User: The target is a toprim domain-containing protein from Novosphingobium: MAIAEGFEDAAAFTRLTGVTCWAAMGAARLPLLKLPKELHTLIIAKDNDAPGQNAAHQATKTYARPGLRISRRSPNSGIDWAEFNEWINRRRSSIGE

The starting design is a 92-residue minibinder: LPSLREVAREALAAVERDPSTRTTIDQTFRIVARAMELAGRNLDLTLNFDKNGRIDAVTLESGGMRREARGLRSPREVILFAYRAARAMAAN

This is the structural model for those sequences.
Amino acid sequence: MAIAEGFEDAAAFTRLTGVTCWAAMGAARLPLLKLPKELHTLIIAKDNDAPGQNAAHQATKTYARPGLRISRRSPNSGIDWAEFNEWINRRRSSIGE
Amino acid sequence: LPSLREVAREALAAVERDPSTRTTIDQTFRIVARAMELAGRNLDLTLNFDKNGRIDAVTLESGGMRREARGLRSPREVILFAYRAARAMAAN
Repeated sequence: MAIAEGFEDAAAFTRLTGVTCWAAMGAARLPLLKLPKELHTLIIAKDNDAPGQNAAHQATKTYARPGLRISRRSPNSGIDWAEFNEWINRRRSSIGE
Repeated sequence: LPSLREVAREALAAVERDPSTRTTIDQTFRIVARAMELAGRNLDLTLNFDKNGRIDAVTLESGGMRREARGLRSPREVILFAYRAARAMAAN
């Protein structure tokens, strides 16, 4: 499973990757989610700005536990996953066909 | 602003004083964050925690580049790998 700061970011991450993503509804809330007990892999779908990097860092420290793999994933373009999804959609429209 | 080597030197000293997993996470992130500033692009970090809650594997990935170490046995090994991987990725 994945986690993201905003609802639009979580929806964009799932649309682009097929991975279920929970929205924390704020950078400060990203480390405060109640994750599933039997989780073996956590993906942090982070924003590319300094608050987003810090939120991902705090979440990493909070969720670190035996037997867990924690991955941080950045959008390839834009500040966040919602912007990246929009950027991809615009490129598909601009390229046409 | 400190060089990537200076950040790594400080990180090694920090984990020598406090070898906790929390400190190791903090210092690994400082190295990766500095490398992202120098490279002008994102580096995706993955940490694996073993049955004792210690970091035993690190992956750093950017675009088509990927570096991974597994079976890490100490915070020092984690920091040294993170530095070498981040340096290699920042140079490209």

Where do they meet?

Advisor: The binder's first strand pairs with the target strand running from Gly67 to Arg73, while its second helix lies against the target helix bearing Gln53, His57 and Lys61. All structures and binding effects here are predictions, not measurements.

User: Round 1 makes I25V and F29Y in the binder's second helix. What happens?

Advisor: Ile25 rests on target Lys61, and Phe29 on target Gln53, His57 and Arg72. The pair underperforms badly in silico. Val25 keeps its contact, but Tyr29 loses Gln53. Poorer helix packing may be responsible, though neither mutation is tested alone.

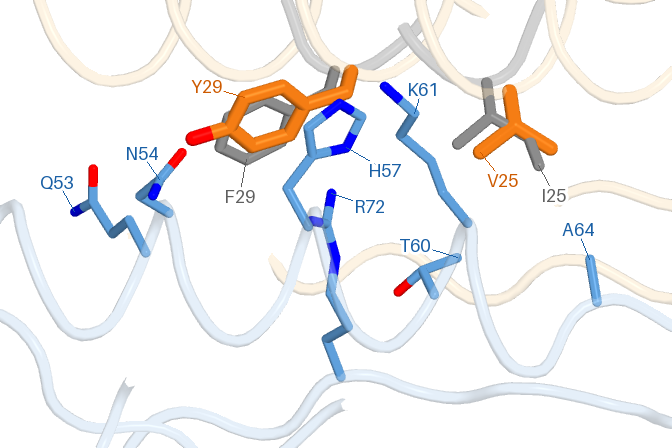
I25V and F29Y near target Gln53, His57, Lys61 and Arg72, with old side chains gray, new ones orange and target residues blue. Only one of the repeated predictions is pictured each time, with dashes for its possible hydrogen bonds; the text follows the consensus of the predictions, so the two can differ.

User: What about R22S with N48H in round 2?

Advisor: Binder Arg22 sits near the similarly charged target Lys61, and binder Asn48 touches target Arg69. This variant is predicted to bind more tightly and becomes the current lead. Ser22 hydrogen-bonds to Lys61, while His48 stays against Arg69. Relieving repulsion plausibly helps, but either mutation could contribute.

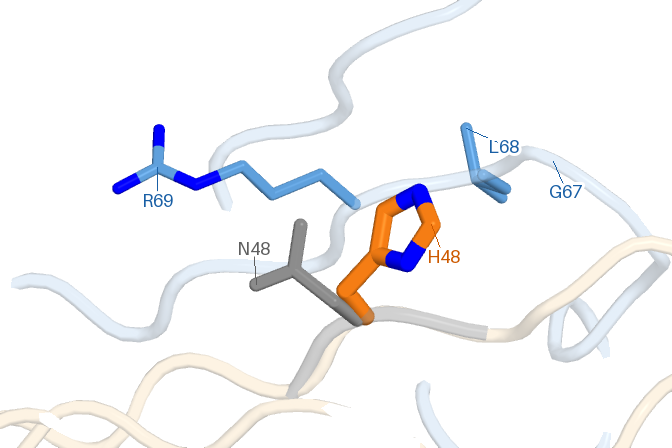
N48H beside target Gly67, Leu68 and Arg69.

User: How does L45K fare in round 3?

Advisor: Leu45, in the first strand, pairs backbone to backbone with target Arg72. The mutation is predicted to be harmful. Lys45 preserves that bond but lays its positive side chain against Arg72, probably causing repulsion.

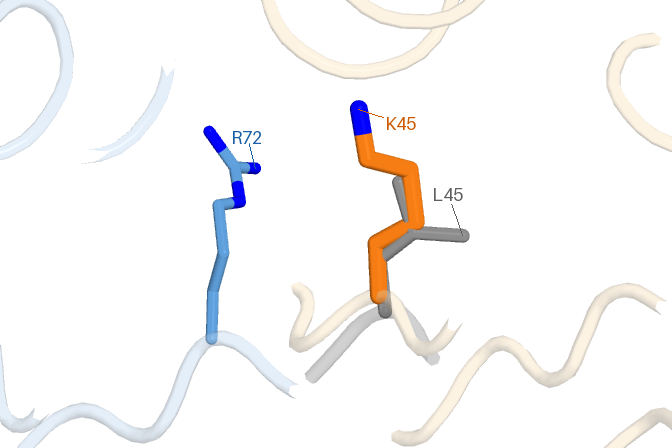
L45K beside target Arg72.

User: And D26P in round 4?

Advisor: Asp26, in the second helix, hydrogen-bonds to target His57 and forms a salt bridge with target Lys61. Predicted binding is far weaker, and the binder cannot be placed reliably. Proline removes the charge and may also distort the helix.

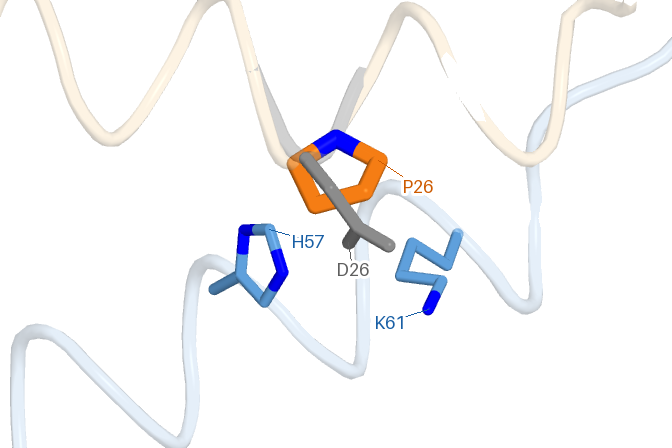
D26P laid onto the earlier design's pose, near target His57 and Lys61.

User: Round 5 tries D26L. What does leucine do there?

Advisor: It replaces the same partner of target His57 and Lys61, and also underperforms severely in silico, with no dependable binding arrangement. Since leucine suits helices, both results suggest that the aspartate's polar interactions matter.

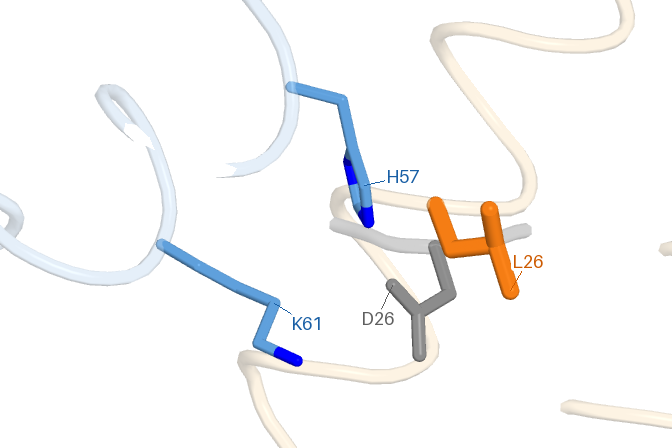
D26L near target His57 and Lys61.

User: What comes of L1S in round 6?

Advisor: Leu1, at the binder's tip, has no lasting target contact. The variant outperforms the current lead in silico and replaces it. Ser1 makes no lasting contact either, so the interface does not explain the gain.

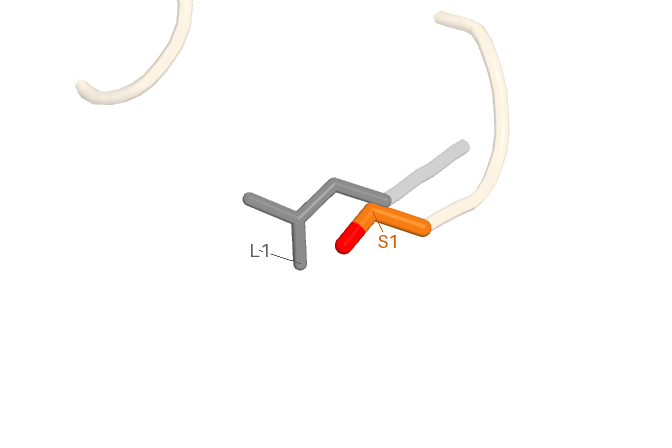
L1S, with no target residue close enough to show.

User: Round 7 combines S22W and L47Y. What is the result?

Advisor: Ser22 now only grazes target Lys61, and Leu47 pairs with the backbone of target Ile70. Together the mutations are predicted to be harmful. Trp22 leans on Lys61, while Tyr47 keeps the pairing and reaches target Thr60. The added contacts leave the decline unexplained.

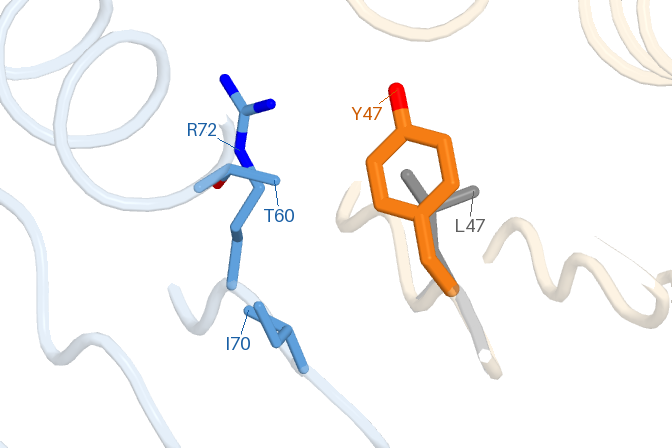
L47Y among target Thr60, Ile70 and Arg72.

User: And I25L with D50W in round 8?

Advisor: Ile25 contacts target Lys61, and Asp50 ends the strand pairing with a backbone bond to target Gly67. This design is predicted to bind much more weakly. Leu25 still meets Lys61, but Trp50 loses the bond and merely brushes target Pro66 and Gly67. The strand end may fray, although Leu25 could share the blame.

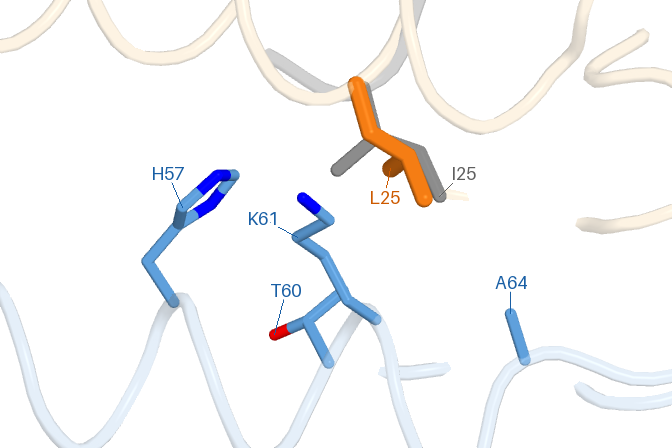
I25L near target His57, Thr60, Lys61 and Ala64.

User: Round 9 repeats L45K, now with binder Ser1 present. What happens?

Advisor: Leu45 again starts out paired with target Arg72. This time the mutation is predicted to be very harmful. Lys45 loses that pairing and hydrogen-bonds to target Asn76 and the backbone of target Ser74. Repulsion from Arg72 could underlie both results, though why they differ is unclear.

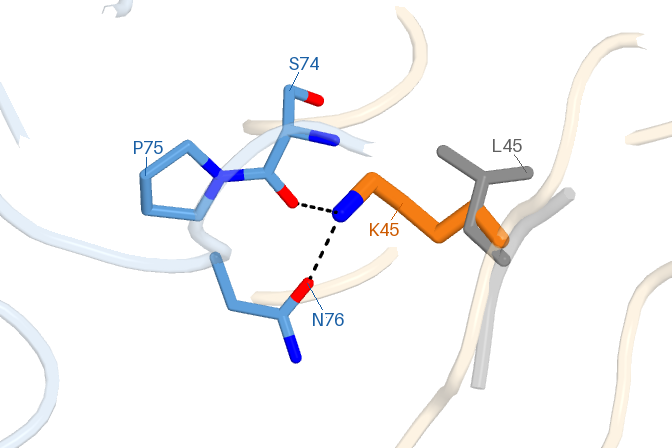
L45K near target Ser74, Pro75 and Asn76, with the old binder laid onto the new pose.

User: What does L80E do in round 10?

Advisor: Leu80, in the third helix, has no consistent target partner. The mutation is predicted to be harmless but is not kept. Glu80 also stays out of the interface, which probably explains the tolerance.

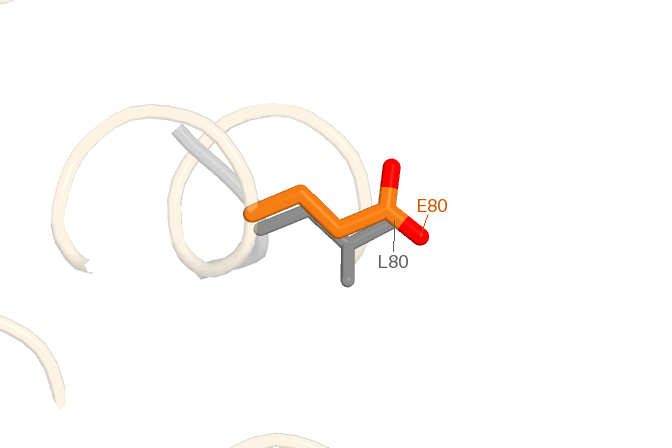
L80E, with no target residue within drawing range.

User: How about F49T in round 11?

Advisor: Phe49 nestles against target Ala64 and Ile70, while its backbone bonds to target Gly67 and Leu68. Threonine underperforms by a wide margin in silico. It retains the backbone bonds and touches target Arg65, but loses both hydrophobic contacts. Strand pairing apparently needs the support of a large nonpolar side chain here.

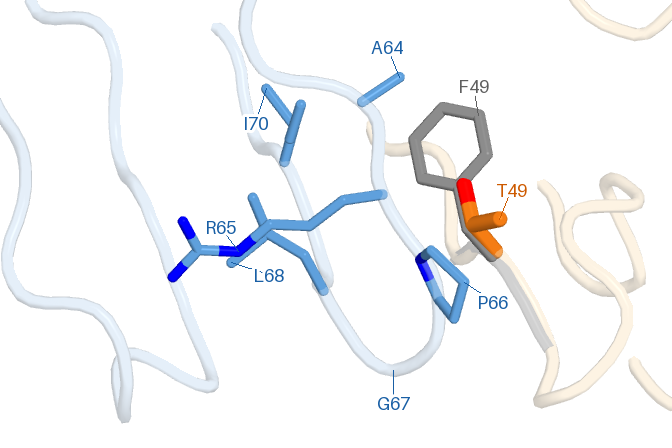
F49T beside target Ala64, Arg65, Gly67, Leu68 and Ile70.

User: Round 12 brings G53L. What changes?

Advisor: Gly53, in a binder loop, skims target Pro66. Predicted binding is about the same, so the current lead stays. Leu53 reaches target Ala64 and Arg65, but binder Asp50 loses its bond to target Gly67. Gains and losses may cancel.

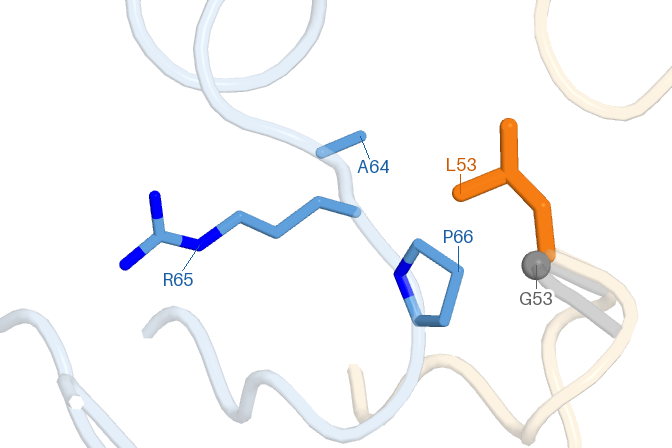
G53L near target Ala64, Arg65 and Pro66.

User: And M36E in round 13?

Advisor: Met36, in the second helix, hardly reaches target Gln53. The mutation is predicted to be helpful and joins the current lead. Glu36 forms a salt bridge with target Arg72, and binder Ile25 and Phe29 gain contact with target Thr60, although binder Asp44 loses some contacts. Pairing opposite charges probably helps seat the helix.

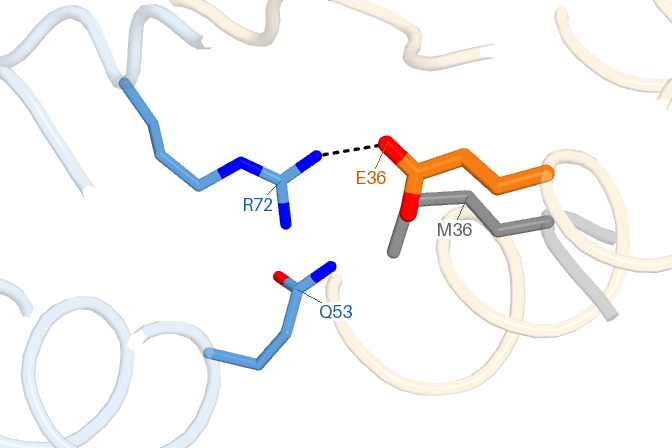
M36E near target Gln53 and Arg72.

User: What follows from K51Y in round 14?

Advisor: Lys51, in a loop, makes only glancing contact with target Pro66. The variant matches the current lead in silico and is not adopted. Tyr51 is just as peripheral, so this side chain seems to contribute little.

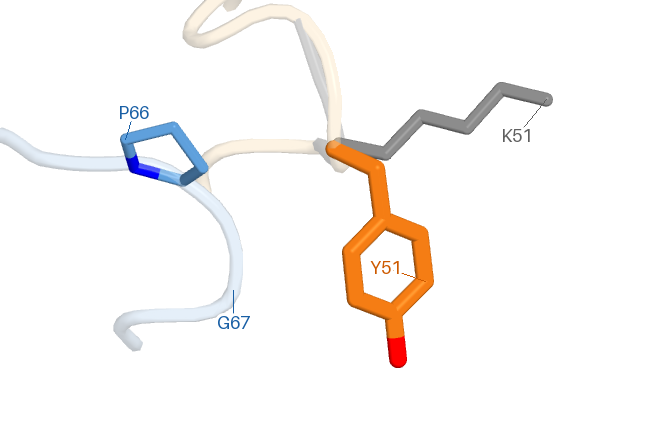
K51Y near target Pro66 and Gly67.

User: Round 15 puts E61P in the binder's second strand. How does it fare?

Advisor: Binder Glu61 has no persistent target contact. Proline is predicted to be harmless, but is not carried forward. It finds no partner either, and binder Phe29 loses contact with target Ala56 at little apparent cost.

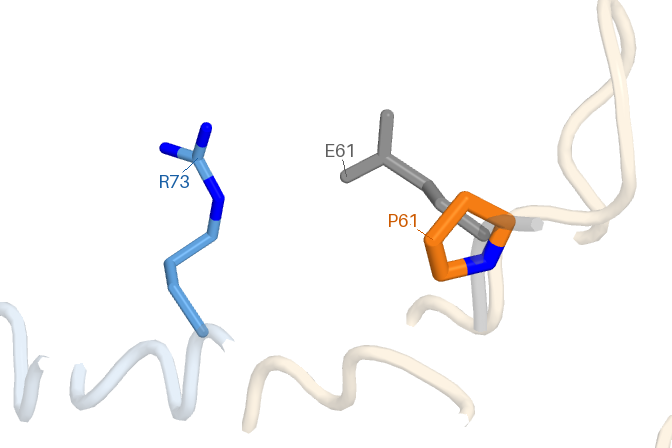
E61P near target Arg73.

User: What about D44Y in round 16?

Advisor: Asp44, opening the first strand, now forms a salt bridge with target Arg73 and hydrogen-bonds to the backbone of target Ser74. The variant is predicted to bind more weakly. Tyr44 lies against Arg73 and bonds to target Asn76, which probably cannot make up for losing both polar links.

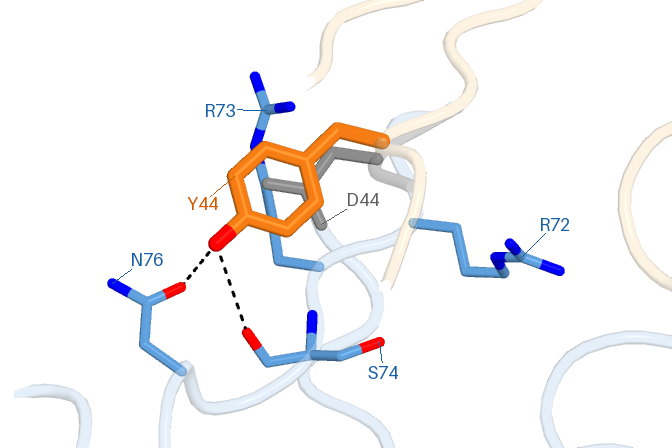
D44Y among target Arg72, Arg73, Ser74 and Asn76.

User: Round 17 restores two starting residues through E36M and H48N. What is the effect?

Advisor: Glu36 pairs with the charge of target Arg72, and His48 rests on target Arg69. The reversal underperforms in silico. Binder Asn48 still touches Arg69, but the salt bridge disappears, as does helix packing against target Ala56 and Thr60. This fits round 13 while leaving the contribution of His48 unresolved.

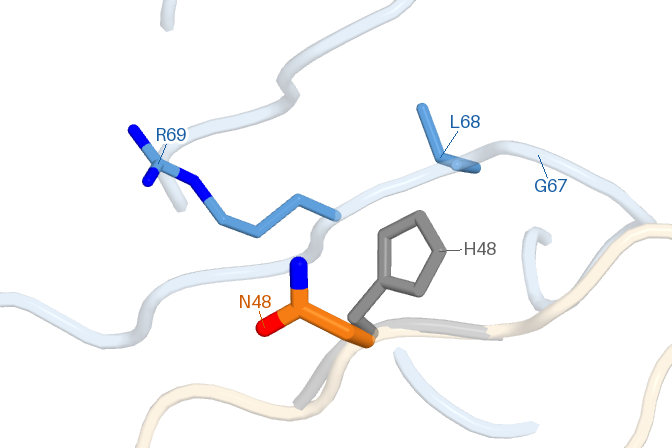
H48N beside target Gly67, Leu68 and Arg69.

User: And L45F in round 18?

Advisor: Leu45 holds its backbone bond to target Arg72. Predicted binding is essentially unchanged, so leucine stays. Phe45 keeps the bond and adds packing against Arg72, suggesting that lysine's problem is charge more than size.

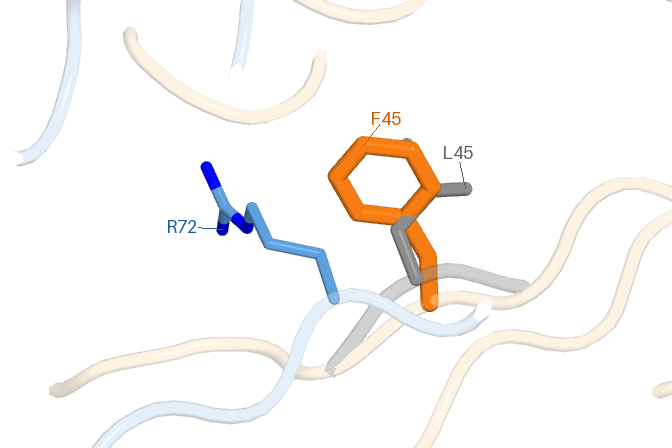
L45F beside target Arg72.

User: Which design is best overall?

Advisor: The round 13 design, carrying L1S, R22S, M36E and N48H, far outperforms the start in silico and has a confidently predicted interface. Its sequence is: SPSLREVAREALAAVERDPSTSTTIDQTFRIVARAEELAGRNLDLTLHFDKNGRIDAVTLESGGMRREARGLRSPREVILFAYRAARAMAAN

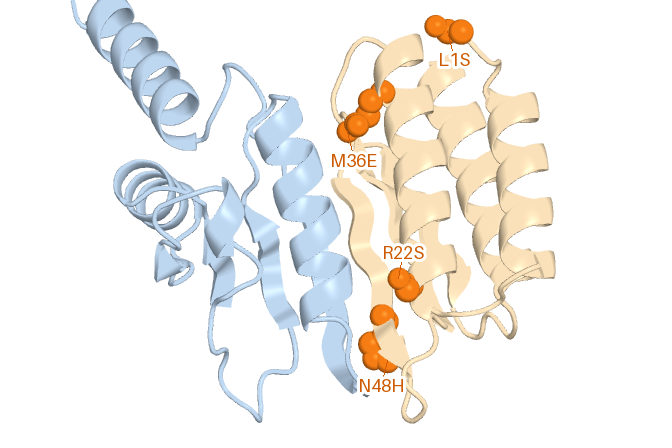
The whole final complex, with the target pale blue, the binder pale orange and the side chains changed by L1S, R22S, M36E and N48H as orange spheres.

User: What does this target want from a binder?

Advisor: The predictions favor a binder strand, residues 44 to 50, that stays paired with the target's strand, with a helix packed alongside. Because the site is rich in positive charge, they favor acidic side chains: binder Asp26 for target His57 and Lys61, binder Glu36 for target Arg72, and binder Asp44 for target Arg73.

They also favor a large hydrophobic residue at binder position 49, covering target Ala64 and Ile70. The binder's nonpolar Ile25 and Phe29, small neutral Ser22, and His48 look worth keeping, though their evidence comes only from paired mutations. Binder positions 51, 53, 61 and 80 each tolerate the one substitution tried.

The predictions argue against putting positive charge at binder position 45, shrinking Phe49 to a polar residue, or trading the interface acids for uncharged side chains. Added bulk alone brings no predicted gain, even when it makes new contacts.